Editing a nanobody against a Moorella DUF6431 protein

The target is a DUF6431 domain-containing protein from Moorella, possibly just one domain of it. Its site combines an N-terminal strand, a neighbouring loop and an aromatic stretch near the C-terminus.

Target sequence: MQLIFYTTVSPEEYCRQGKNFPFPKLDYCPNCRIKVPPQKHGFFDRNAITADFSGRILIRRYYCQYCHTTFSYLPSFCLPHFQYWLE

Starting nanobody: QVQLVESGGGSVQPGGSLRLSCVVSGYSISRLNNGWFRQVPGKGLEWVSGIRYKNGGTYYADSVKGRFTISQDNAKNTVYLQMNSLKPEDTAMYYCAALRYYSGYYYYEVYWGKGTQVTVSS

Folding the sequences together gives this model.
Amino acid sequence: MQLIFYTTVSPEEYCRQGKNFPFPKLDYCPNCRIKVPPQKHGFFDRNAITADFSGRILIRRYYCQYCHTTFSYLPSFCLPHFQYWLE
Amino acid sequence: QVQLVESGGGSVQPGGSLRLSCVVSGYSISRLNNGWFRQVPGKGLEWVSGIRYKNGGTYYADSVKGRFTISQDNAKNTVYLQMNSLKPEDTAMYYCAALRYYSGYYYYEVYWGKGTQVTVSS
């Protein structure tokens, strides 16, 4: 399971900010649906390849203490043509 | 939990046709934005086609317009990709994906199938 936050920040700027990026607040678990903020669970890096970007990016992770699930919190530029999926 | 299972991949000659299916469980496809992506080993993920649930609109990458048709059957909770006039460059692993969106949230849940291989060769 992946959770995606919408952002207009470019991949280059996202990478420049690194761990200091102002990630949108997450207030629920997408697995068990409990409305309690999940615990920050560090980062991992991965390759991100889009039409306009290729490089390594840091991905925020979360852990839900209620259902024991780990999930990733990705910027919307990681999904190619994300704008076609909005409204 | 939402699960996606693709089928219908295989090998065909150039000019042939295939129909991919994506059976969705755990949520109604009528409330999801559904789509298809593909990937050639060693290359990035490429968006192919999508349906938005709010307007029913269908969208296609330029490389597949006129050849591919996305559709869905809400009664079977299944998304389809009809692929006609197939070319060798359409060879890829094809993934079904669904995006779950709540009004007033800036978070989107994305669910992926495991993929189905399409190979177009002489």
């Amino acid at each position: 399971m992946q959770l995606i936050f919408y952002t207009t920040v470019s991949p280059e700027e996202y990478c420049r900010q690194g761990k200091n990026f102002p990630f949108p607040k997450l207030d629920y678990c997408p697995n068990c649906r409990i409305k309690v903020p999940p615990q920050k669970h560090g980062f991992f890096d991965r390759n991100a390849i889009t039409a306009d970007f290729s490089g390594r990016i840091l991905i925020r992770r979360y852990y839900c203490q209620y259902c024991h699930t780990t999930f990733s919190y990705l910027p919307s530029f990681c999904l190619p043509h994300f704008q076609y999926w909005l409204e | 939990q939402v699960q996606l299972v693709e089928s219908g991949g295989g090998s065909v000659q150039p000019g042939g046709s295939l129909r991919l299916s994506c059976v969705v469980s755990g949520y109604s496809i009528s409330r999801l934005n559904n789509g298809w992506f593909r990937q050639v080993p060693g290359k990035g993920l490429e968006w192919v086609s999508g349906i938005r649930y709010k307007n029913g609109g269908t969208y296609y990458a330029d490389s597949v317009k006129g050849r591919f048709t996305i559709s869905q059957d809400n009664a079977k909770n299944t998304v389809y990709l009809q692929m006609n006039s197939l070319k060798p460059e359409d060879t890829a692993m094809y993934y079904c994906a669904a995006l779950r969106y709540y009004s007033g949230y800036y978070y989107y849940e994305v669910y992926w199938g495991k993929g189905t291989q399409v190979t177009v060769s002489s």

Numbering is sequential along each chain, not by an antibody scheme. All structures and binding changes here are computed predictions, not observations.

At the start, the nanobody's CDR3 pairs its backbone with the target's Q2, I4 and Y6, while framework residues F37 and W47 cover the target's L79 to W85 region. Edited residues are always the binder's, and the baseline is the best design so far.

The first design makes Y106->Q and E109->R. Y106 has a backbone hydrogen bond with target Y6, while E109 contacts target Y28 and P30 and forms a salt bridge with R33. After these edits, the predicted affinity is lower. Q106 only grazes the target, and R109 lies against target M1 and L3. The lost salt bridge is a plausible cause, though the edits are not separated.

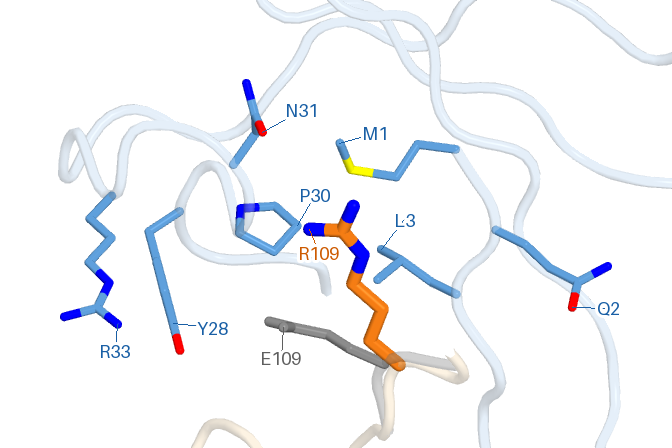
E109->R near target M1, L3, Y28 and R33, with the old side chain gray, the new one orange and target residues blue. These views use one predicted model apiece and draw its polar contacts as dashes; the text goes by what most predictions agree on, which may be fewer bonds.

Next come A97->F and Y102->N, at CDR3 residues that just brush target W85 and R33 respectively. The substitutions enhance predicted affinity, and both enter the baseline. F97 rests on target L79 and W85, and N102 hydrogen bonds to Y28. Either better hydrophobic filling or the new polar contact could be responsible.

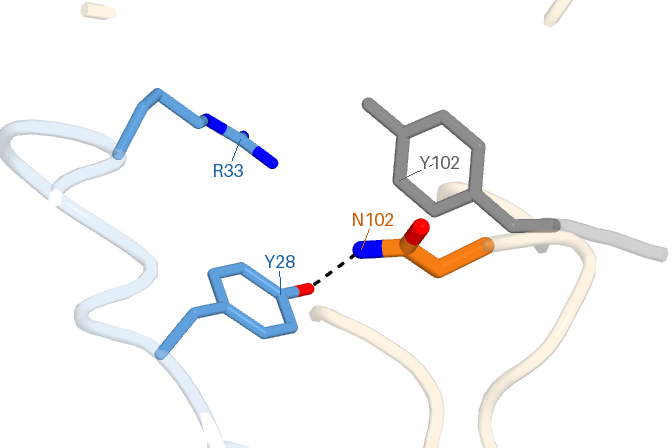
Y102->N beside target Y28 and R33.

N55->D changes a CDR2 residue with no lasting target contact. The variant is predicted to bind about as well as the baseline, which stays. D55 finds no partner either, so its charge probably matters little.

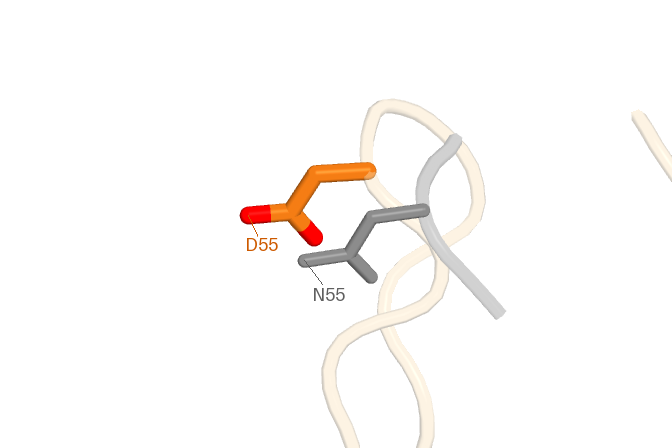
N55->D, with no target residue near enough to draw.

R52->G and Y101->R replace a CDR2 arginine bonded to target L86's backbone and a CDR3 tyrosine lying against target E87. After these edits, the modelled affinity is about the same, and neither is kept. G52 skims target Y84 and R101 makes no stable contact. Binder L99 and Y108 gain packing on target L79 and L86, which may compensate.

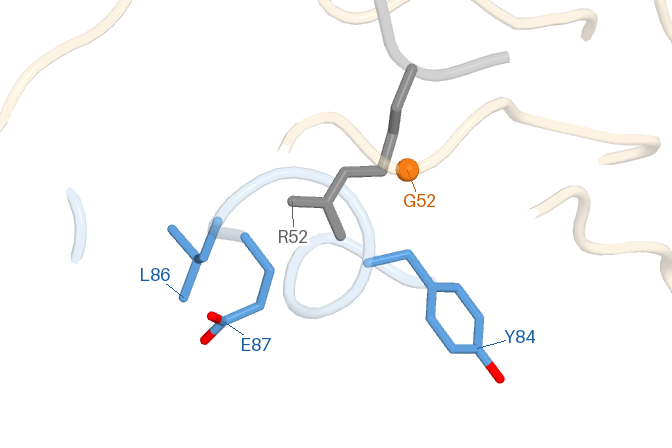
R52->G with target Y84, L86 and E87.

F97->S and Y105->W alter the contacts with target L79 and W85, and with D27 and Y28, respectively. The substitutions reduce predicted affinity. W105 keeps the tyrosine's partners, whereas S97 hardly reaches W85, and binder K54 loses its salt bridge to target E87. Lost hydrophobic bulk at 97 is a reasonable but unisolated suspect.

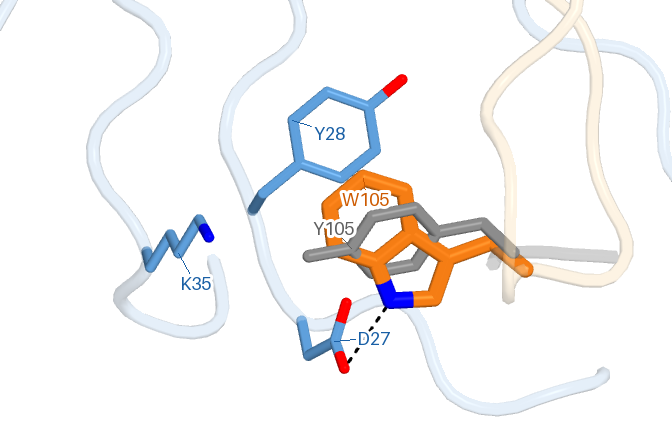
Y105->W with target D27, Y28 and K35.

Another design combines N34->H and V110->K. N34 in CDR1 grazes target W85, while V110 pairs with target Q2's backbone and sits against Q2 and I4. This variant is expected to bind far less avidly than the baseline. H34 remains marginal, and K110 keeps valine's contacts and adds a hydrogen bond to Q2. Placing a charge against greasy I4 may cost more than that bond returns, although H34 could contribute.

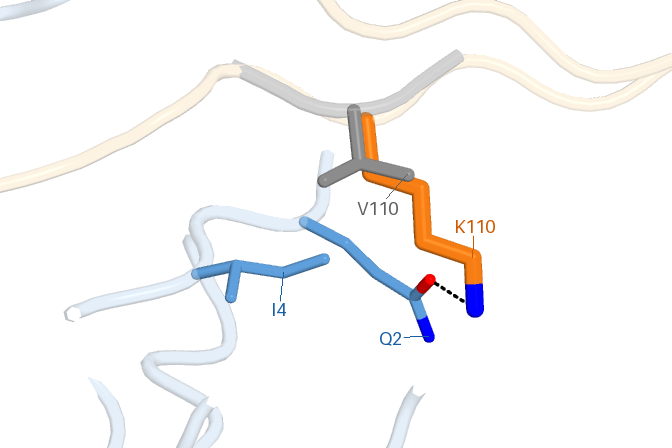
V110->K against target Q2 and I4.

V110->L changes that same Q2 and I4 contact by itself. After the edit, the predicted affinity is higher, and L110 joins the baseline. Leucine has the same partners, but its extra carbon may fill the space better. Farther away, binder Y53 gains a hydrogen bond to target E87, and binder R52 and Y59 settle against target W85.

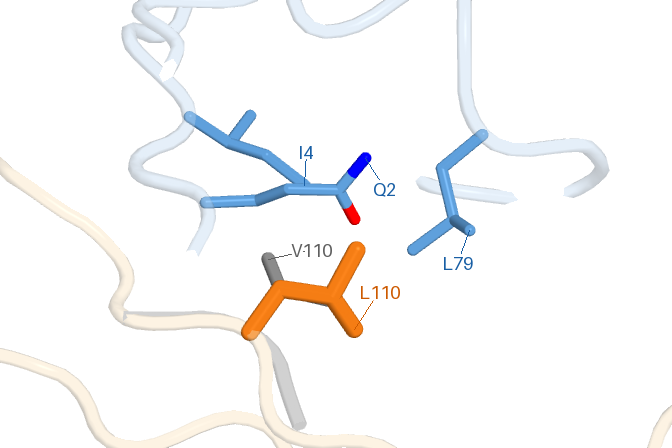
V110->L with target Q2, I4 and L79.

S103->R edits a CDR3 residue that has no consistent target partner. The substitution is neutral for predicted affinity and is not kept. Arginine also stays clear of the target, which probably explains the tolerance.

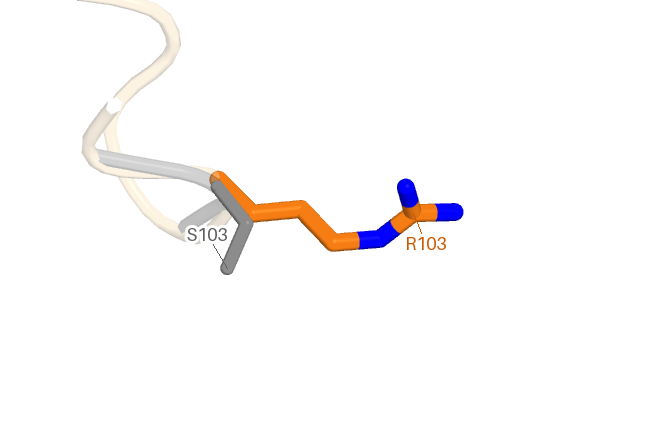
S103->R, with no target residue within drawing range.

L110->R replaces the leucine lying on target Q2 and I4. The variant is predicted to bind much less avidly than the baseline. R110 keeps the backbone pairing and adds a bond to Q2, but it sits against hydrophobic I4 and L79, close to the target's positive R46. Charge burial and repulsion are likely penalties, and binder W112 also loses its bond to Q2.

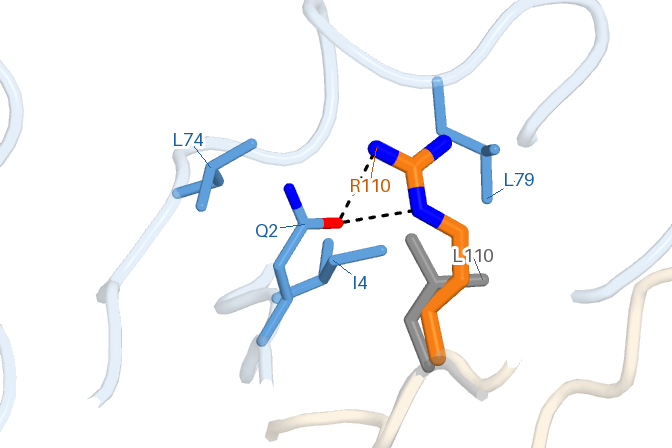
L110->R among target Q2, I4, L74 and L79.

Y105->D and L110->I change the residues resting on target D27 and Y28, and on Q2 and I4. After these edits, the computed affinity is lower. D105 hydrogen bonds to Y28 and I110 additionally reaches target L79, but binder E109 loses target Y28 and P30, and binder Y53 loses E87. Isoleucine's branching may fit less well, though this pair cannot establish that.

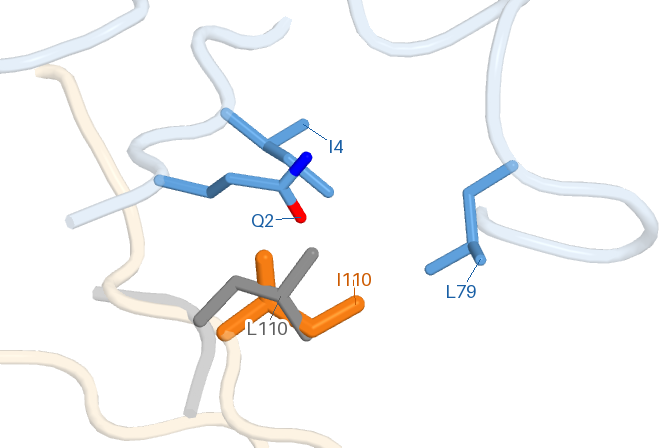
L110->I with target Q2, I4 and L79.

Y105->S and Y106->D remove two CDR3 rings, the first lying on target D27 and Y28, the second by now only brushing target Y6. The substitutions enhance predicted affinity, and both are carried forward. S105 makes only glancing contacts and D106 has no stable partner, while binder Y107 picks up target P30 and binder E109 shifts toward M1. The contacts do not clearly explain the gain.

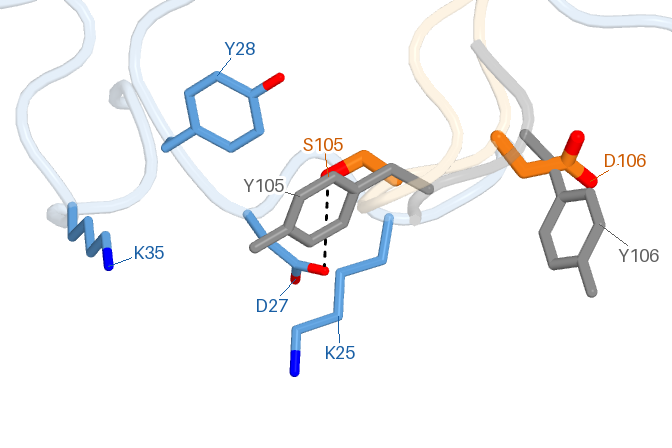
Y105->S and Y106->D near target K25, D27, Y28 and K35.

S105->D changes the serine that skims target K25, D27 and Y28. The variant is predicted to bind more avidly than the baseline, and it takes over. D105 nestles against L26 and D27 and hydrogen bonds to the backbone of D27 and Y28. Those bonds apparently outweigh the nearby negative charge of D27. Aspartate's earlier setback may therefore reflect the accompanying I110 or the different loop around it.

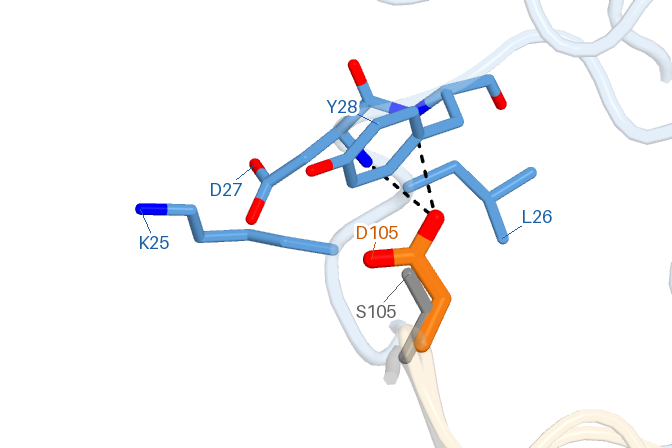
S105->D beside target K25, L26, D27 and Y28.

L110->V restores the original residue at the contact with target Q2 and I4. After the edit, the predicted affinity is lower, so leucine stays. Valine keeps both partners, but binder L99 loses target F82 and binder Q1 loses target N31. This supports the idea that leucine's size fits better.

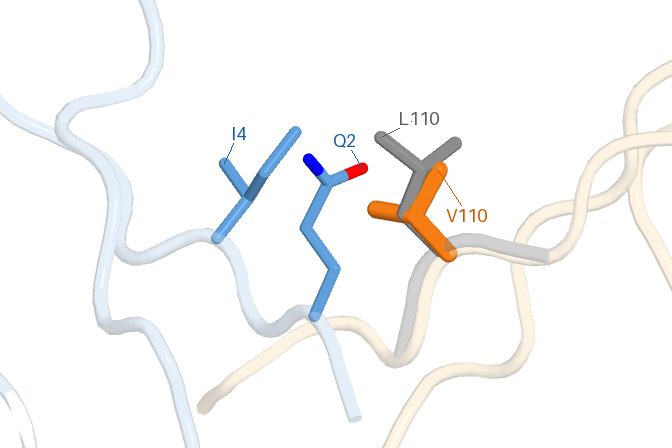
L110->V against target Q2 and I4.

Y101->I replaces the ring lying against target E87. The substitution sharply reduces predicted affinity. I101 contacts target L86 instead, and the hydrogen bonds from binder R52 to L86's backbone and from binder Y53 to E87 disappear. Since arginine here was tolerated alongside G52 in an earlier baseline, the trouble may be isoleucine's shape disturbing CDR2 rather than loss of the ring alone.

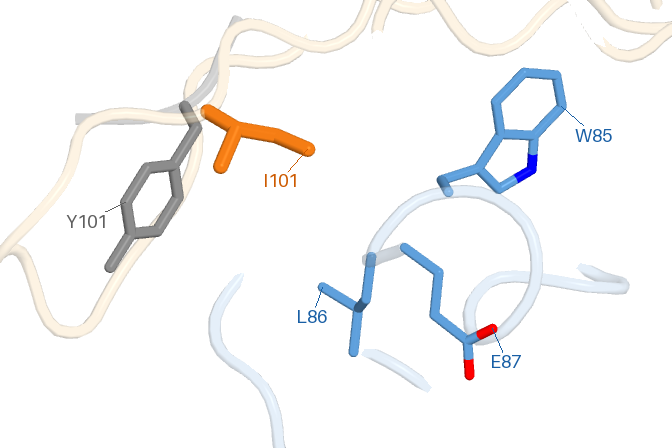
Y101->I with target W85, L86 and E87.

E109->I changes the residue that touches target M1 and pairs with R33. The variant is expected to bind less avidly than the baseline. I109 keeps M1 but cannot form the salt bridge. Both replacements tried at 109 lose that bridge, suggesting that the acid matters.

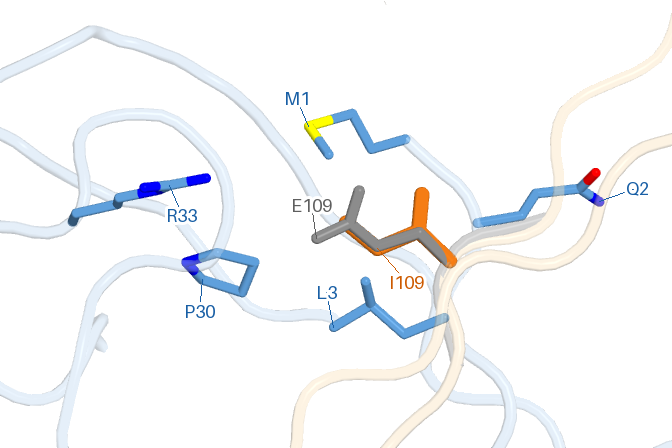
E109->I near target M1, L3, P30 and R33.

Y108->H edits a residue that pairs with target I4's backbone, rests on F82 and E87, and hydrogen bonds to E87's backbone. After the edit, the modelled affinity is lower. H108 retains I4 and F82 but loses E87, probably because it is too short, and binder N33 and Y53 lose their bonds to the target's tail.

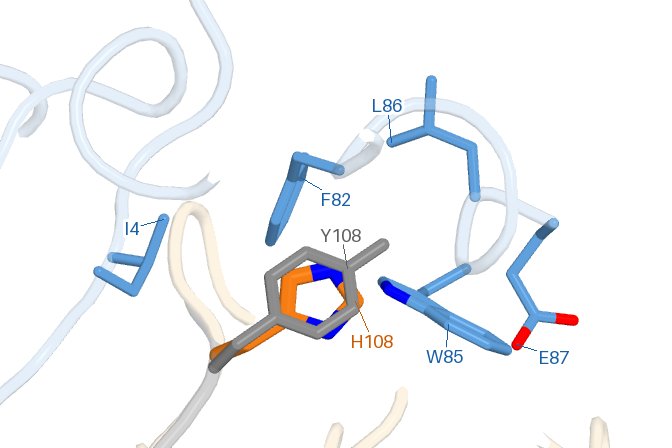
Y108->H with target I4, F82, W85, L86 and E87.

The best design overall is the one produced by S105->D, carrying A97->F, Y102->N, Y105->D, Y106->D and V110->L relative to the start. It is predicted to bind far better than the starting nanobody, with a confidently modelled interface.

Final sequence: QVQLVESGGGSVQPGGSLRLSCVVSGYSISRLNNGWFRQVPGKGLEWVSGIRYKNGGTYYADSVKGRFTISQDNAKNTVYLQMNSLKPEDTAMYYCFALRYNSGDDYYELYWGKGTQVTVSS

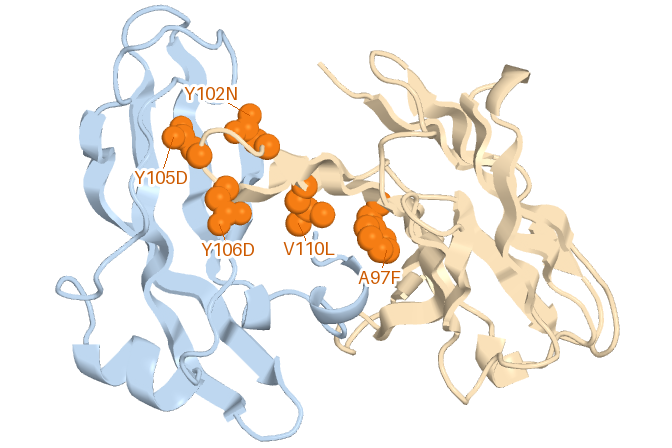
The final complex, with the target pale blue, the binder pale orange and side chains that differ from the start as orange spheres.

For this target, the predictions favor a CDR3 that pairs with the target's Q2 and I4 backbone through binder positions 110 and 108, with leucine at 110 and tyrosine at 108. They favor an acid at 109 facing target R33, and aspartate at 105 bonding to the backbone of target D27 and Y28. The target's L79 to W85 patch is covered by hydrophobic binder residues F37, W47, F97 and L99, although F97's benefit is never isolated. Binder Y101 and CDR2 hold the tail around target E87, while 55 and 103 tolerate the charges tried. The predictions argue against positive charge or valine at 110, isoleucine at 101, histidine at 108 and removal of the acid at 109.